# Reading an antibody interface on a Providencia oxygenase

The surface we are looking at is mostly loops, and it is rich in charge: a cluster of basic side chains, an acidic chain end, and a small patch around a proline. It belongs to a 2OG-Fe(II) oxygenase family protein from Providencia, and the binder covering it is an antibody Fv.

Here is the target: MEYNWKRSNMISNIYLSKFDKNDFLTTHCDSDDGIGIVINLTKEWEANYGGLTMILDNEKKEILETFIPSYLNILIFDTKKRKIPHFVSTVTSNKISKRMALVVRYNEKD

And here is the starting antibody: VH: QITLKESGPTLVKPTQTLTLTCTFSGFPLSGISRNISWIRQPPGKALEWLASIYADDEKSYNPSLKSRLTVTKDTSKNQVVLTMTNMDPVDTATYYCARGRGQTFRYWGQGTLVTVSS VL: DIQMTQSPSSLSTSVGDRVTITCRASQDIFNQVAWYQQKPGKAPKLLIYDASTLWSGVASRFSGSGSGTDFTFTISSLQPEDVATYFCQQILDEYPTFGQGTKLEIK

Structure prediction before any mutation:
């Protein structure tokens, strides 16, 4: 499960993300400069439940990518050279368990 | 203790190629977002970013100057080298190397003034 | 290209005064701004990044705020050693750009 090089001094944070109905994230850039990994953990998530990750251009004029948080789908954010504006749309359904994801951030300590 | 120091010629004639060396110590150039960057400042004017080089040898260049710039590194010597071709008097500036993390420049060398004149 | 417009271009004030410098980005840059201090004849020194986060070892009289396009840098009580030029920088994209600077002097 764990590899030594994956557990190097570059891992800065690991946490579980949870969204209930009516939860969302407004447009933002994460504050790290490195690699972010998001592993979605909720089974049977459908697009119309909301909670979609929307990747924006820097001017917020276009949605460049839309991601359904499907079970075991993995998003990788490379913010080494630039920030990546994004938001998470409102979760509108309570038919299913909460939107869950494991978040791993790889960046250097100073 | 993290240090950076710029070295190279202080006087360059128009059309010549400038080569500057950044020698750094107190840290390895390693990891994902750590970089060595070159930033210049004409006398009394704003800072202008030129180029960055990362531990994995990835590079970024100021788009307005990209055709004139090359950045390379020699990890065995803890050095980064900037080459800027076709120098012009408007390129007269203090040239700094800096250690960045992402786009934030956290440690700077003392700078070296390069004058471009006949 | 993201332009950073800084004001005022120079400022003369007294020890102990509150100092405010502003920076405007040509587009929304969220909180992605850094502030630097450059003393005469010296290299720039990072003070603040992500609009409001103090860099290690920076005195608490320095602060920053803002989001979107309008950013403010503040010295709560000016000290003699704060005579310098101050710059903002956008840290959003791959191509860093800096404000022209604000020269701060003591009357």
């Amino acid at each position: 499960m764990e590899y030594n090089w994956k557990r190097s001094n570059m891992i800065s944070n690991i946490y579980l993300s949870k969204f209930d109905k009516n939860d969302f994230l407004t447009t933002h850039c994460d504050s790290d400069d490195g690699i972010g990994i998001v592993i979605n953990l909720t089974k049977e998530w459908e697009a119309n439940y909301g909670g979609l990750t929307m990747i924006l251009d820097n001017e917020k004029k276009e949605i460049l990518e839309t991601f359904i948080p499907s079970y075991l789908n993995i998003l990788i954010f490379d913010t080494k050279k630039r920030k990546i504006p994004h938001f998470v749309s409102t979760v509108t359904s309570n038919k299913i368990s909460k939107r869950m994801a494991l978040v791993v951030r790889y960046n250097e300590k100073d | 203790q993290i240090t950076l120091k710029e070295s190279g010629p202080t006087l360059v004639k128009p059309t010549q190629t400038l080569t500057l060396t950044c020698t750094f110590s107190g840290f390895p150039l390693s990891g994902i977002s750590r970089n060595i960057s070159w930033i210049r400042q004409p006398p009394g004017k704003a800072l202008e970013w030129l180029a960055s080089i990362y531990a994995d040898d990835e590079k970024s260049y100021n788009p307005s100057l990209k055709s004139r710039l090359t950045v390379t590194k020699d990890t065995s010597k803890n050095q980064v080298v900037l080459t800027m071709t076709n120098m012009d008097p408007v390129d007269t500036a203090t040239y700094y190397c800096a250690r960045g993390r992402g786009q934030t420049f956290r440690y700077w060398g003392q700078g070296t003034l390069v004058t471009v004149s006949s | 290209d993201i332009q950073m417009t800084q004001s005022p271009s120079s400022l003369s004030t007294s020890v102990g005064d509150r100092v405010t410098i502003t920076c405007r980005a040509s587009q929304d840059i969220f909180n992605q701004v850094a502030w630097y201090q450059q003393k005469p004849g010296k290299a720039p020194k990072l003070l603040i990044y992500d609009a409001s986060t103090l860099w290690s070892g920076v005195a608490s009289r320095f602060s920053g705020s803002g989001s979107g396009t309008d950013f403010t840098f503040t010295i709560s009580s000016l000290q003699p050693e704060d005579v310098a030029t101050y710059f903002c920088q956008q840290i959003l994209d791959e191509y860093p750009t800096f404000g022209q600077g604000t020269k701060l002097e003591i009357k």

Every structure here is computed, and every effect comes from comparing predicted interfaces, with nothing measured. I'll always mark antibody residues as heavy or light, so unmarked residues are the target's. Numbering runs sequentially along each chain, without an antibody scheme.

## The first CDR loops and their neighbours

We begin with heavy I32V, heavy A55W and light F30Y. The isoleucine rests against G34, I35, K80 and Y106, the alanine has no steady partner, and the phenylalanine covers T27, H28, C29, K60 and P85. When these mutations are introduced, the predicted complex is tighter, and this mutant becomes the running best.

The valine now meets Y3, W5, M10 and N107, the tryptophan reaches N4, and the tyrosine keeps most of the old patch. New packing near the target's N-terminus may help, but we cannot credit any one mutation.

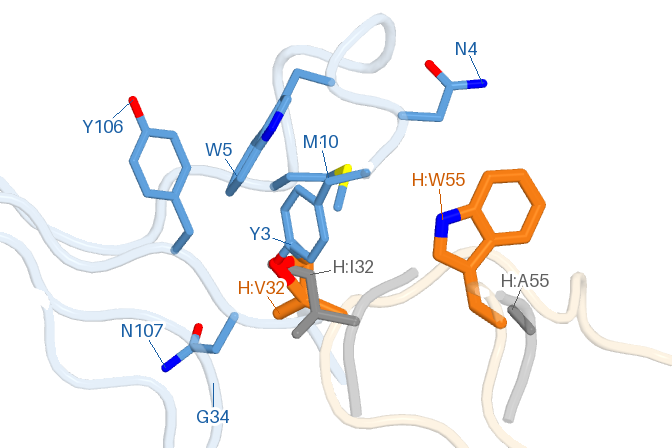
Heavy I32V and A55W near target Y3, N4, W5 and M10, with old side chains gray, new ones orange and target residues blue. The close-ups each come from a single predicted structure, whose polar contacts are dashed; the discussion ignores those that don't recur across predictions.

Next come heavy V32I, heavy R106L and light E94D. The valine has the contacts we just saw, the arginine pairs with D110, and the glutamate pairs with K81. Given these, the antibody is expected to bind worse, so we leave them behind. The isoleucine returns to G34, K80 and Y106, and the aspartate pairs with R82. Leucine touches D110 but cannot answer its charge, which may be part of the cost.

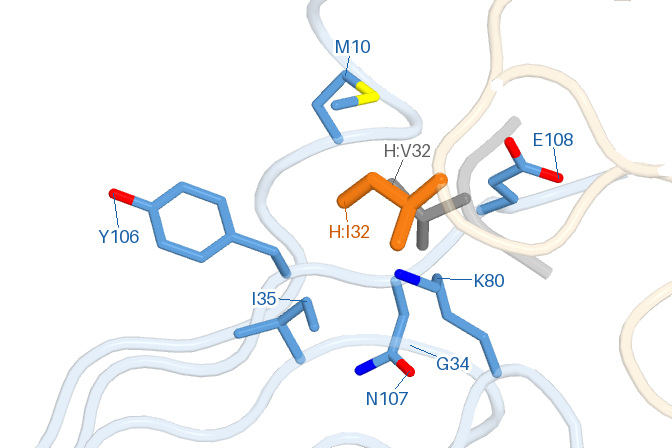
Heavy V32I among target G34, K80, Y106 and E108.

Now take heavy V32E with light E94L, replacing that same valine and K81's glutamate partner. Predicted binding stays about level, and the running best stands. The new glutamate lies against K80, and the leucine against R82. Heavy D56 switches from K80 to K81 while heavy E58 picks up R82, so new salt bridges may offset the lost ones.

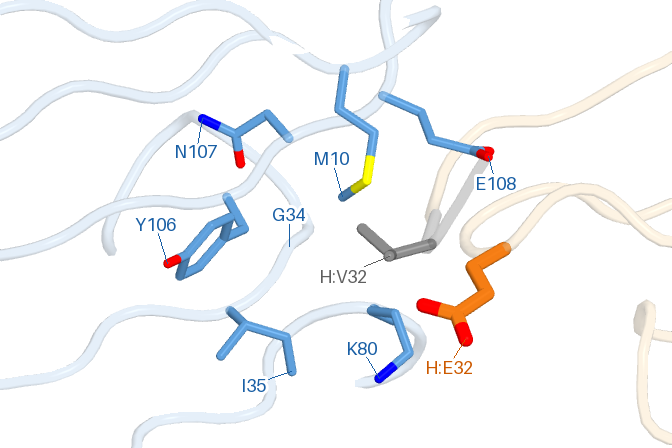
Heavy V32E with target M10, K80 and E108.

## Around the basic loop

Heavy D56 forms a salt bridge with K80, while light Q32 touches C29 and hydrogen-bonds to K83. With heavy D56V and light Q32Y in place, the antibody is predicted to fall far short of the running best. No reliable arrangement of the complex emerges, so we have no new contacts to read. Lost charge and added bulk are both plausible causes.

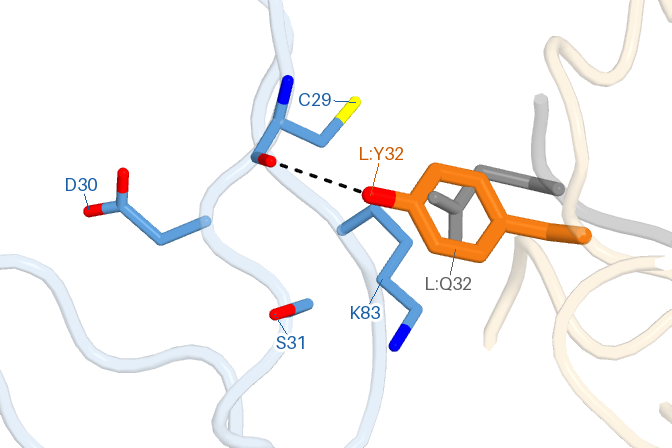
Light Q32Y beside target C29, D30, S31 and K83.

What about heavy Y54D alone? The tyrosine lies along K80 and K81 and hydrogen-bonds to the K80 backbone. On this prediction, the mutation would make binding much weaker. The aspartate does pair with K81, but the antibody shifts, and heavy D56 loses its bridge to K80. Remember that a lysine has a long hydrocarbon stem. A ring probably supports those stems in a way a short acid cannot.

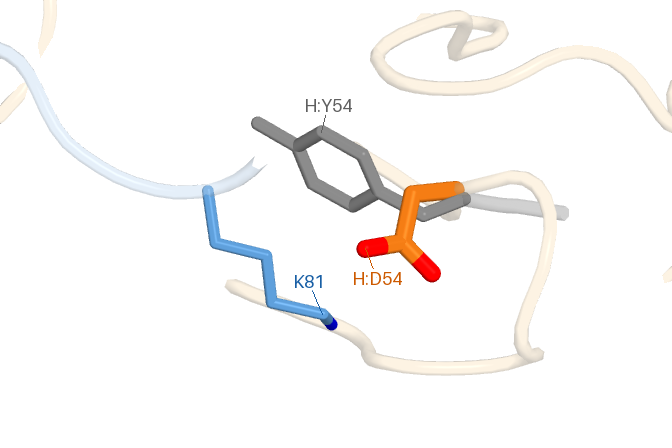
Heavy Y54D beside target K81, with the earlier antibody overlaid on the mutant's pose.

Over on the light chain, we try light L92D and D93N. The leucine sits against N58 and K83, sharing a backbone hydrogen bond with the latter; the aspartate only grazes N58, K81 and R82. Introduced into the running best, the pair produces a large predicted loss in binding. The antibody cannot be placed with confidence. Putting a charge where leucine packed is a reasonable suspect, though it is not tested alone.

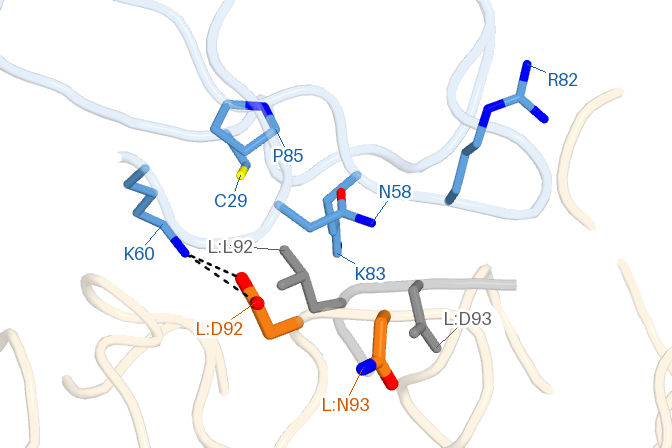
Light L92D and D93N near target N58, R82 and K83.

## The proline patch and the first CDR loops

This mutant combines light Y30I and E94L. The tyrosine covers T27, C29, K60 and P85, and the glutamate pairs with K81. When both go in, the modelled complex is weaker. Isoleucine stays on the patch but trades C29 for H28, and leucine hardly reaches K81 or R82. Since light E94L also appeared in a neutral mutant, the missing ring may matter, although its companion there could have masked a cost.

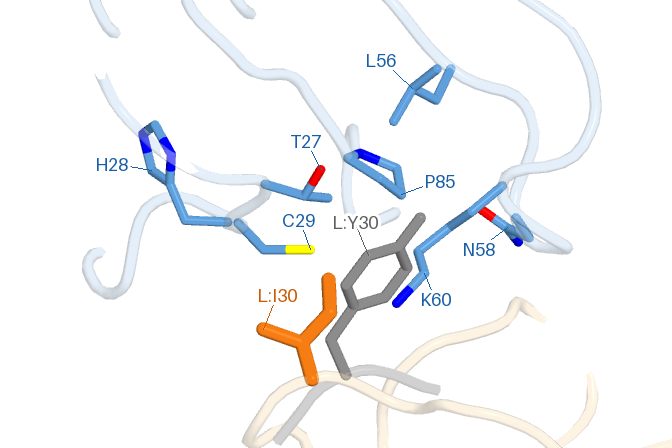
Light Y30I against target T27, H28, C29, K60 and P85.

Now consider heavy V32I, light Y30M and light Q32K. These replace the valine by M10, the ring on P85 and the glutamine bonded to K83. Given all three, the antibody is expected to bind far worse, and its position on the target becomes uncertain. A lysine beside K83 could be repelled, but we have no contacts to confirm that. Our first mutant remains the running best.

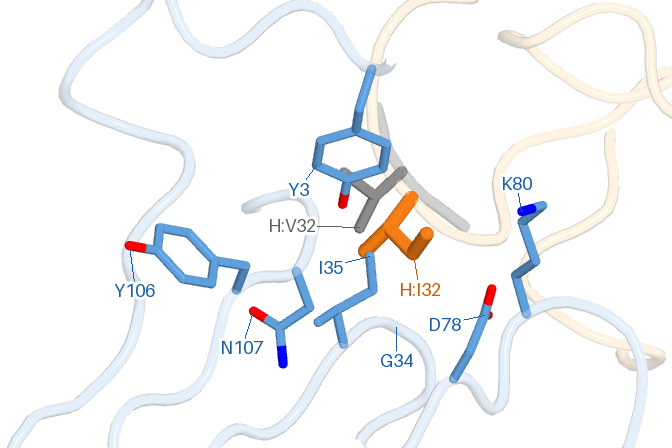
Heavy V32I, overlaid on the earlier pose, near target G34, I35, K80 and Y106.

## The margins of the interface

Heavy G100A and light I91Q change a glycine with no steady target contact and an isoleucine that just brushes K83. Computed binding rises, and we carry both forward. Neither new side chain gains a contact, so the direct contacts do not explain it. Elsewhere, heavy W55 settles against K80 and heavy S33 bonds to the D33 backbone, perhaps reflecting a small adjustment of the loops.

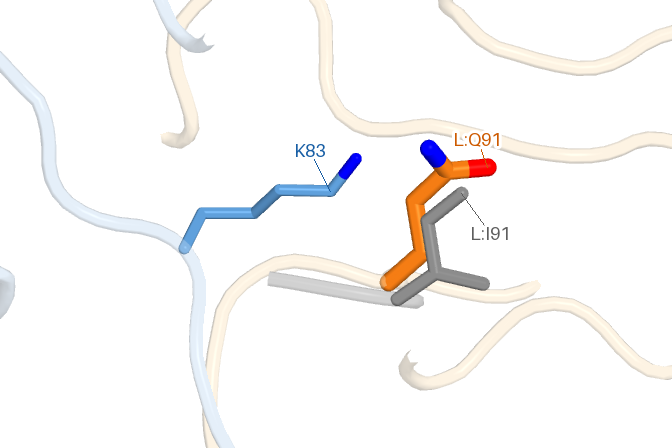
Light I91Q next to target K83.

Then we have heavy S33K and light W55H. The serine makes that bond to D33, and the tryptophan skims D110. With these in place, the antibody is predicted to underperform the running best. The lysine lies against E108 instead, and the histidine finds no lasting partner. Losing the serine's bond may contribute, but the two mutations are not separated.

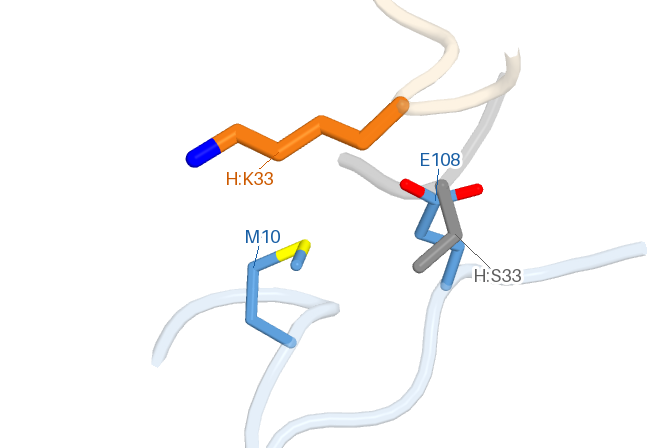
Heavy S33K near target M10 and E108, with the earlier antibody overlaid on the mutant's pose.

## Facing the lysines

Heavy D56N keeps the shape and removes the charge of an aspartate that pairs with K80 and sits near the acidic D78. On this prediction, it would make binding much weaker. Asparagine scarcely meets K80, and heavy W55 and E58 lose their packing there too. The charge seems to organize this cluster, which also fits the mutant containing heavy D56V.

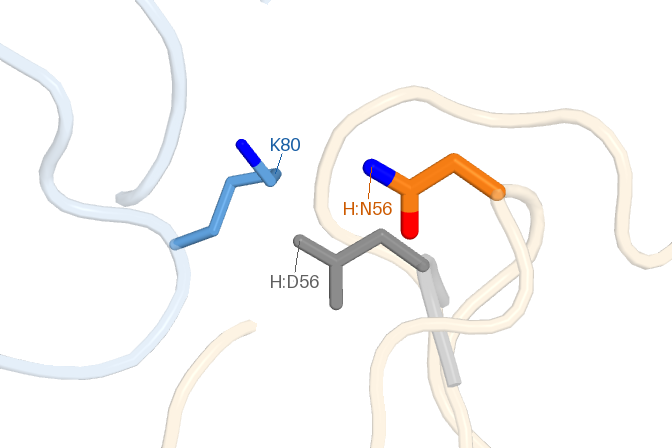
Heavy D56N facing target K80.

Light Q32G removes the side chain that touches C29 and hydrogen-bonds to K83. Introduced into the running best, it produces a predicted gain in binding, and we keep it. Glycine itself makes little contact, but light D50 now bonds to the D32 backbone and pairs with K83, despite approaching the acidic D33. Making room may let these neighbours engage. That would fit the poor showing of mutants carrying tyrosine or lysine here.

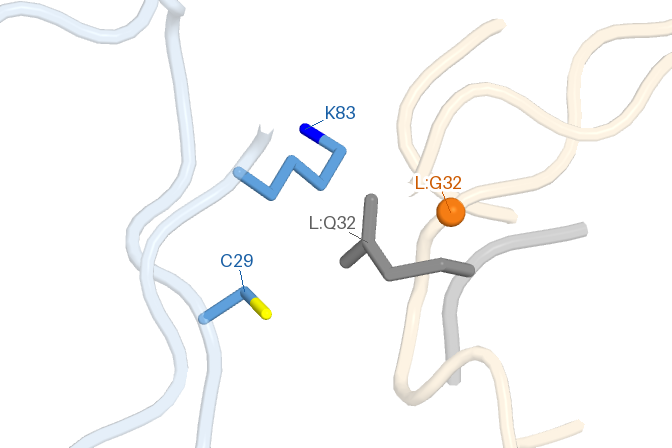
Light Q32G beside target C29 and K83.

Heavy S60Y puts a ring where serine only brushes K81. When it is introduced, the computed complex is weaker, so serine stays. Tyrosine makes no more contact than serine did, while heavy Y54 and D56 let go of K80. The bulk may disturb its neighbours, although a similar rearrangement came without net cost in our third mutant.

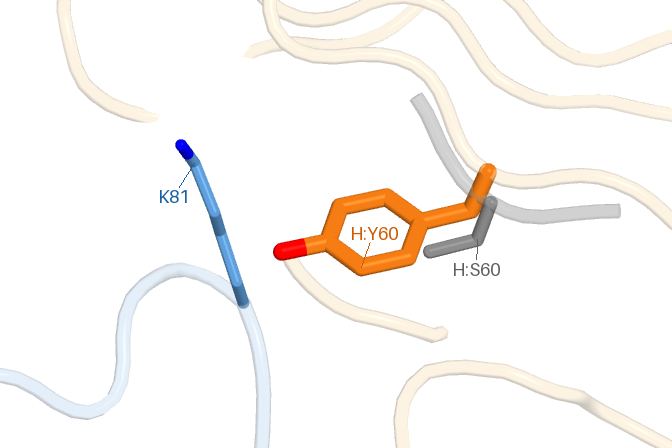
Heavy S60Y near target K81.

Next are heavy Y54E, light Q91L and light D93E. The tyrosine supports K80 and K81, the glutamine grazes K83, and the aspartate skims N58, K81 and R82. Given this set, the antibody is expected to bind far worse. There is no dependable structure to inspect, but the result echoes heavy Y54D: again an acid replaces the ring.

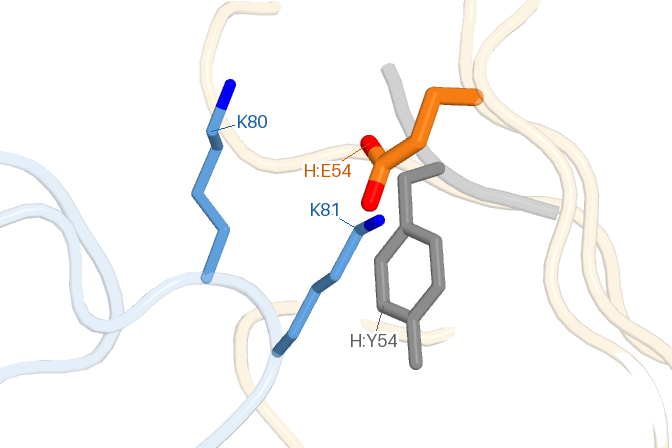
Heavy Y54E with target K80 and K81.

## The third heavy-chain loop

Heavy R99N and R106H replace two arginines that both form salt bridges with D110. Predicted binding drops. Neither replacement holds a steady contact with the target, and the simplest reading is that the acidic chain end benefits from long, positively charged partners. We cannot say which arginine matters more.

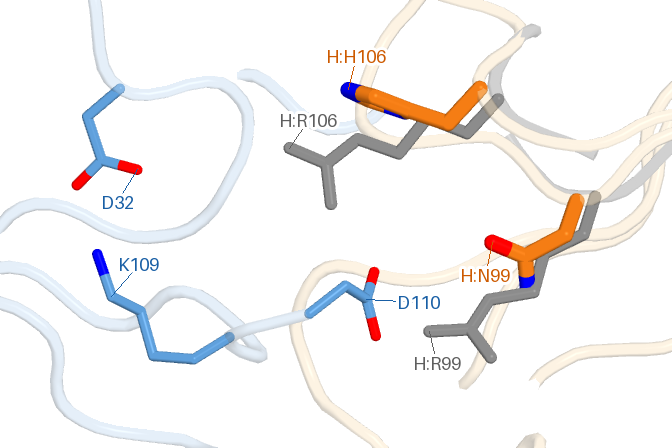
Heavy R99N and R106H near target D32, K109 and D110.

Heavy Q103E changes a glutamine that lies against K81 and hydrogen-bonds to its backbone. With glutamate in place, the antibody is predicted to trail the running best by a wide margin, and it has no well-defined placement. An amide can donate a hydrogen bond to a backbone carbonyl and a carboxylate cannot, which probably outweighs any attraction to the lysine.

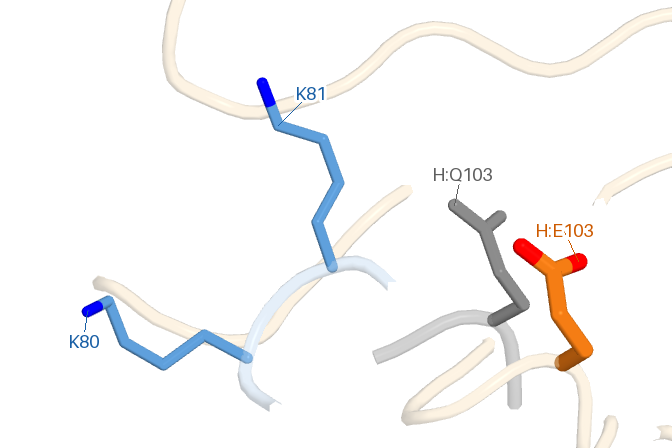
Heavy Q103E beside target K80 and K81.

## What this surface asks for

The best design overall carries heavy I32V, A55W and G100A with light F30Y, Q32G and I91Q. It is predicted to bind far better than the start, with a confidently modelled interface.

Here is its sequence: VH: QITLKESGPTLVKPTQTLTLTCTFSGFPLSGVSRNISWIRQPPGKALEWLASIYWDDEKSYNPSLKSRLTVTKDTSKNQVVLTMTNMDPVDTATYYCARARGQTFRYWGQGTLVTVSS VL: DIQMTQSPSSLSTSVGDRVTITCRASQDIYNGVAWYQQKPGKAPKLLIYDASTLWSGVASRFSGSGSGTDFTFTISSLQPEDVATYFCQQQLDEYPTFGQGTKLEIK

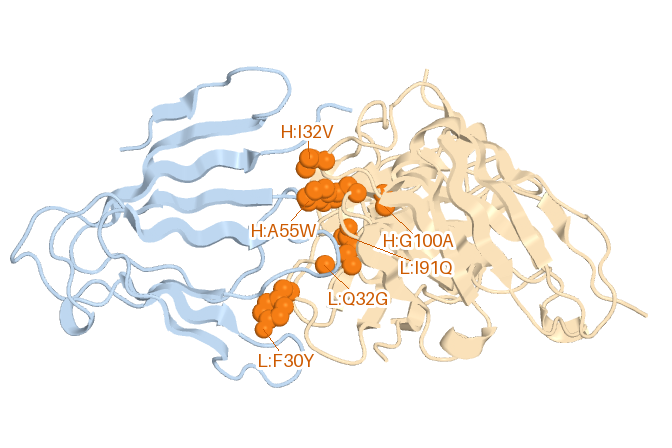
The whole final complex, with the target pale blue, the antibody pale orange and side chains that differ from the start as orange spheres.

So what do the predictions favor? Around K80 and K81, they want an aromatic ring at heavy 54, an acid at heavy 56 and a neutral hydrogen-bond donor at heavy 103. Each is supported by a single-mutation comparison. Heavy E58 and light E94 add salt bridges to the same basic loop.

Near K83, they favor glycine over glutamine at light 32. More tentatively, since the evidence comes from combined mutations, they favor arginines at heavy 99 and 106 for D110, a ring at light 30 over P85, and leucine at light 92 against N58.

They argue against bulk at heavy 60, and probably at light 32, and against neutralizing heavy D56. Above all, avoid adding acids simply because the loop is basic. In these predictions, its lysines need packing along their stems and hydrogen bonds to their backbone as well as opposite charges.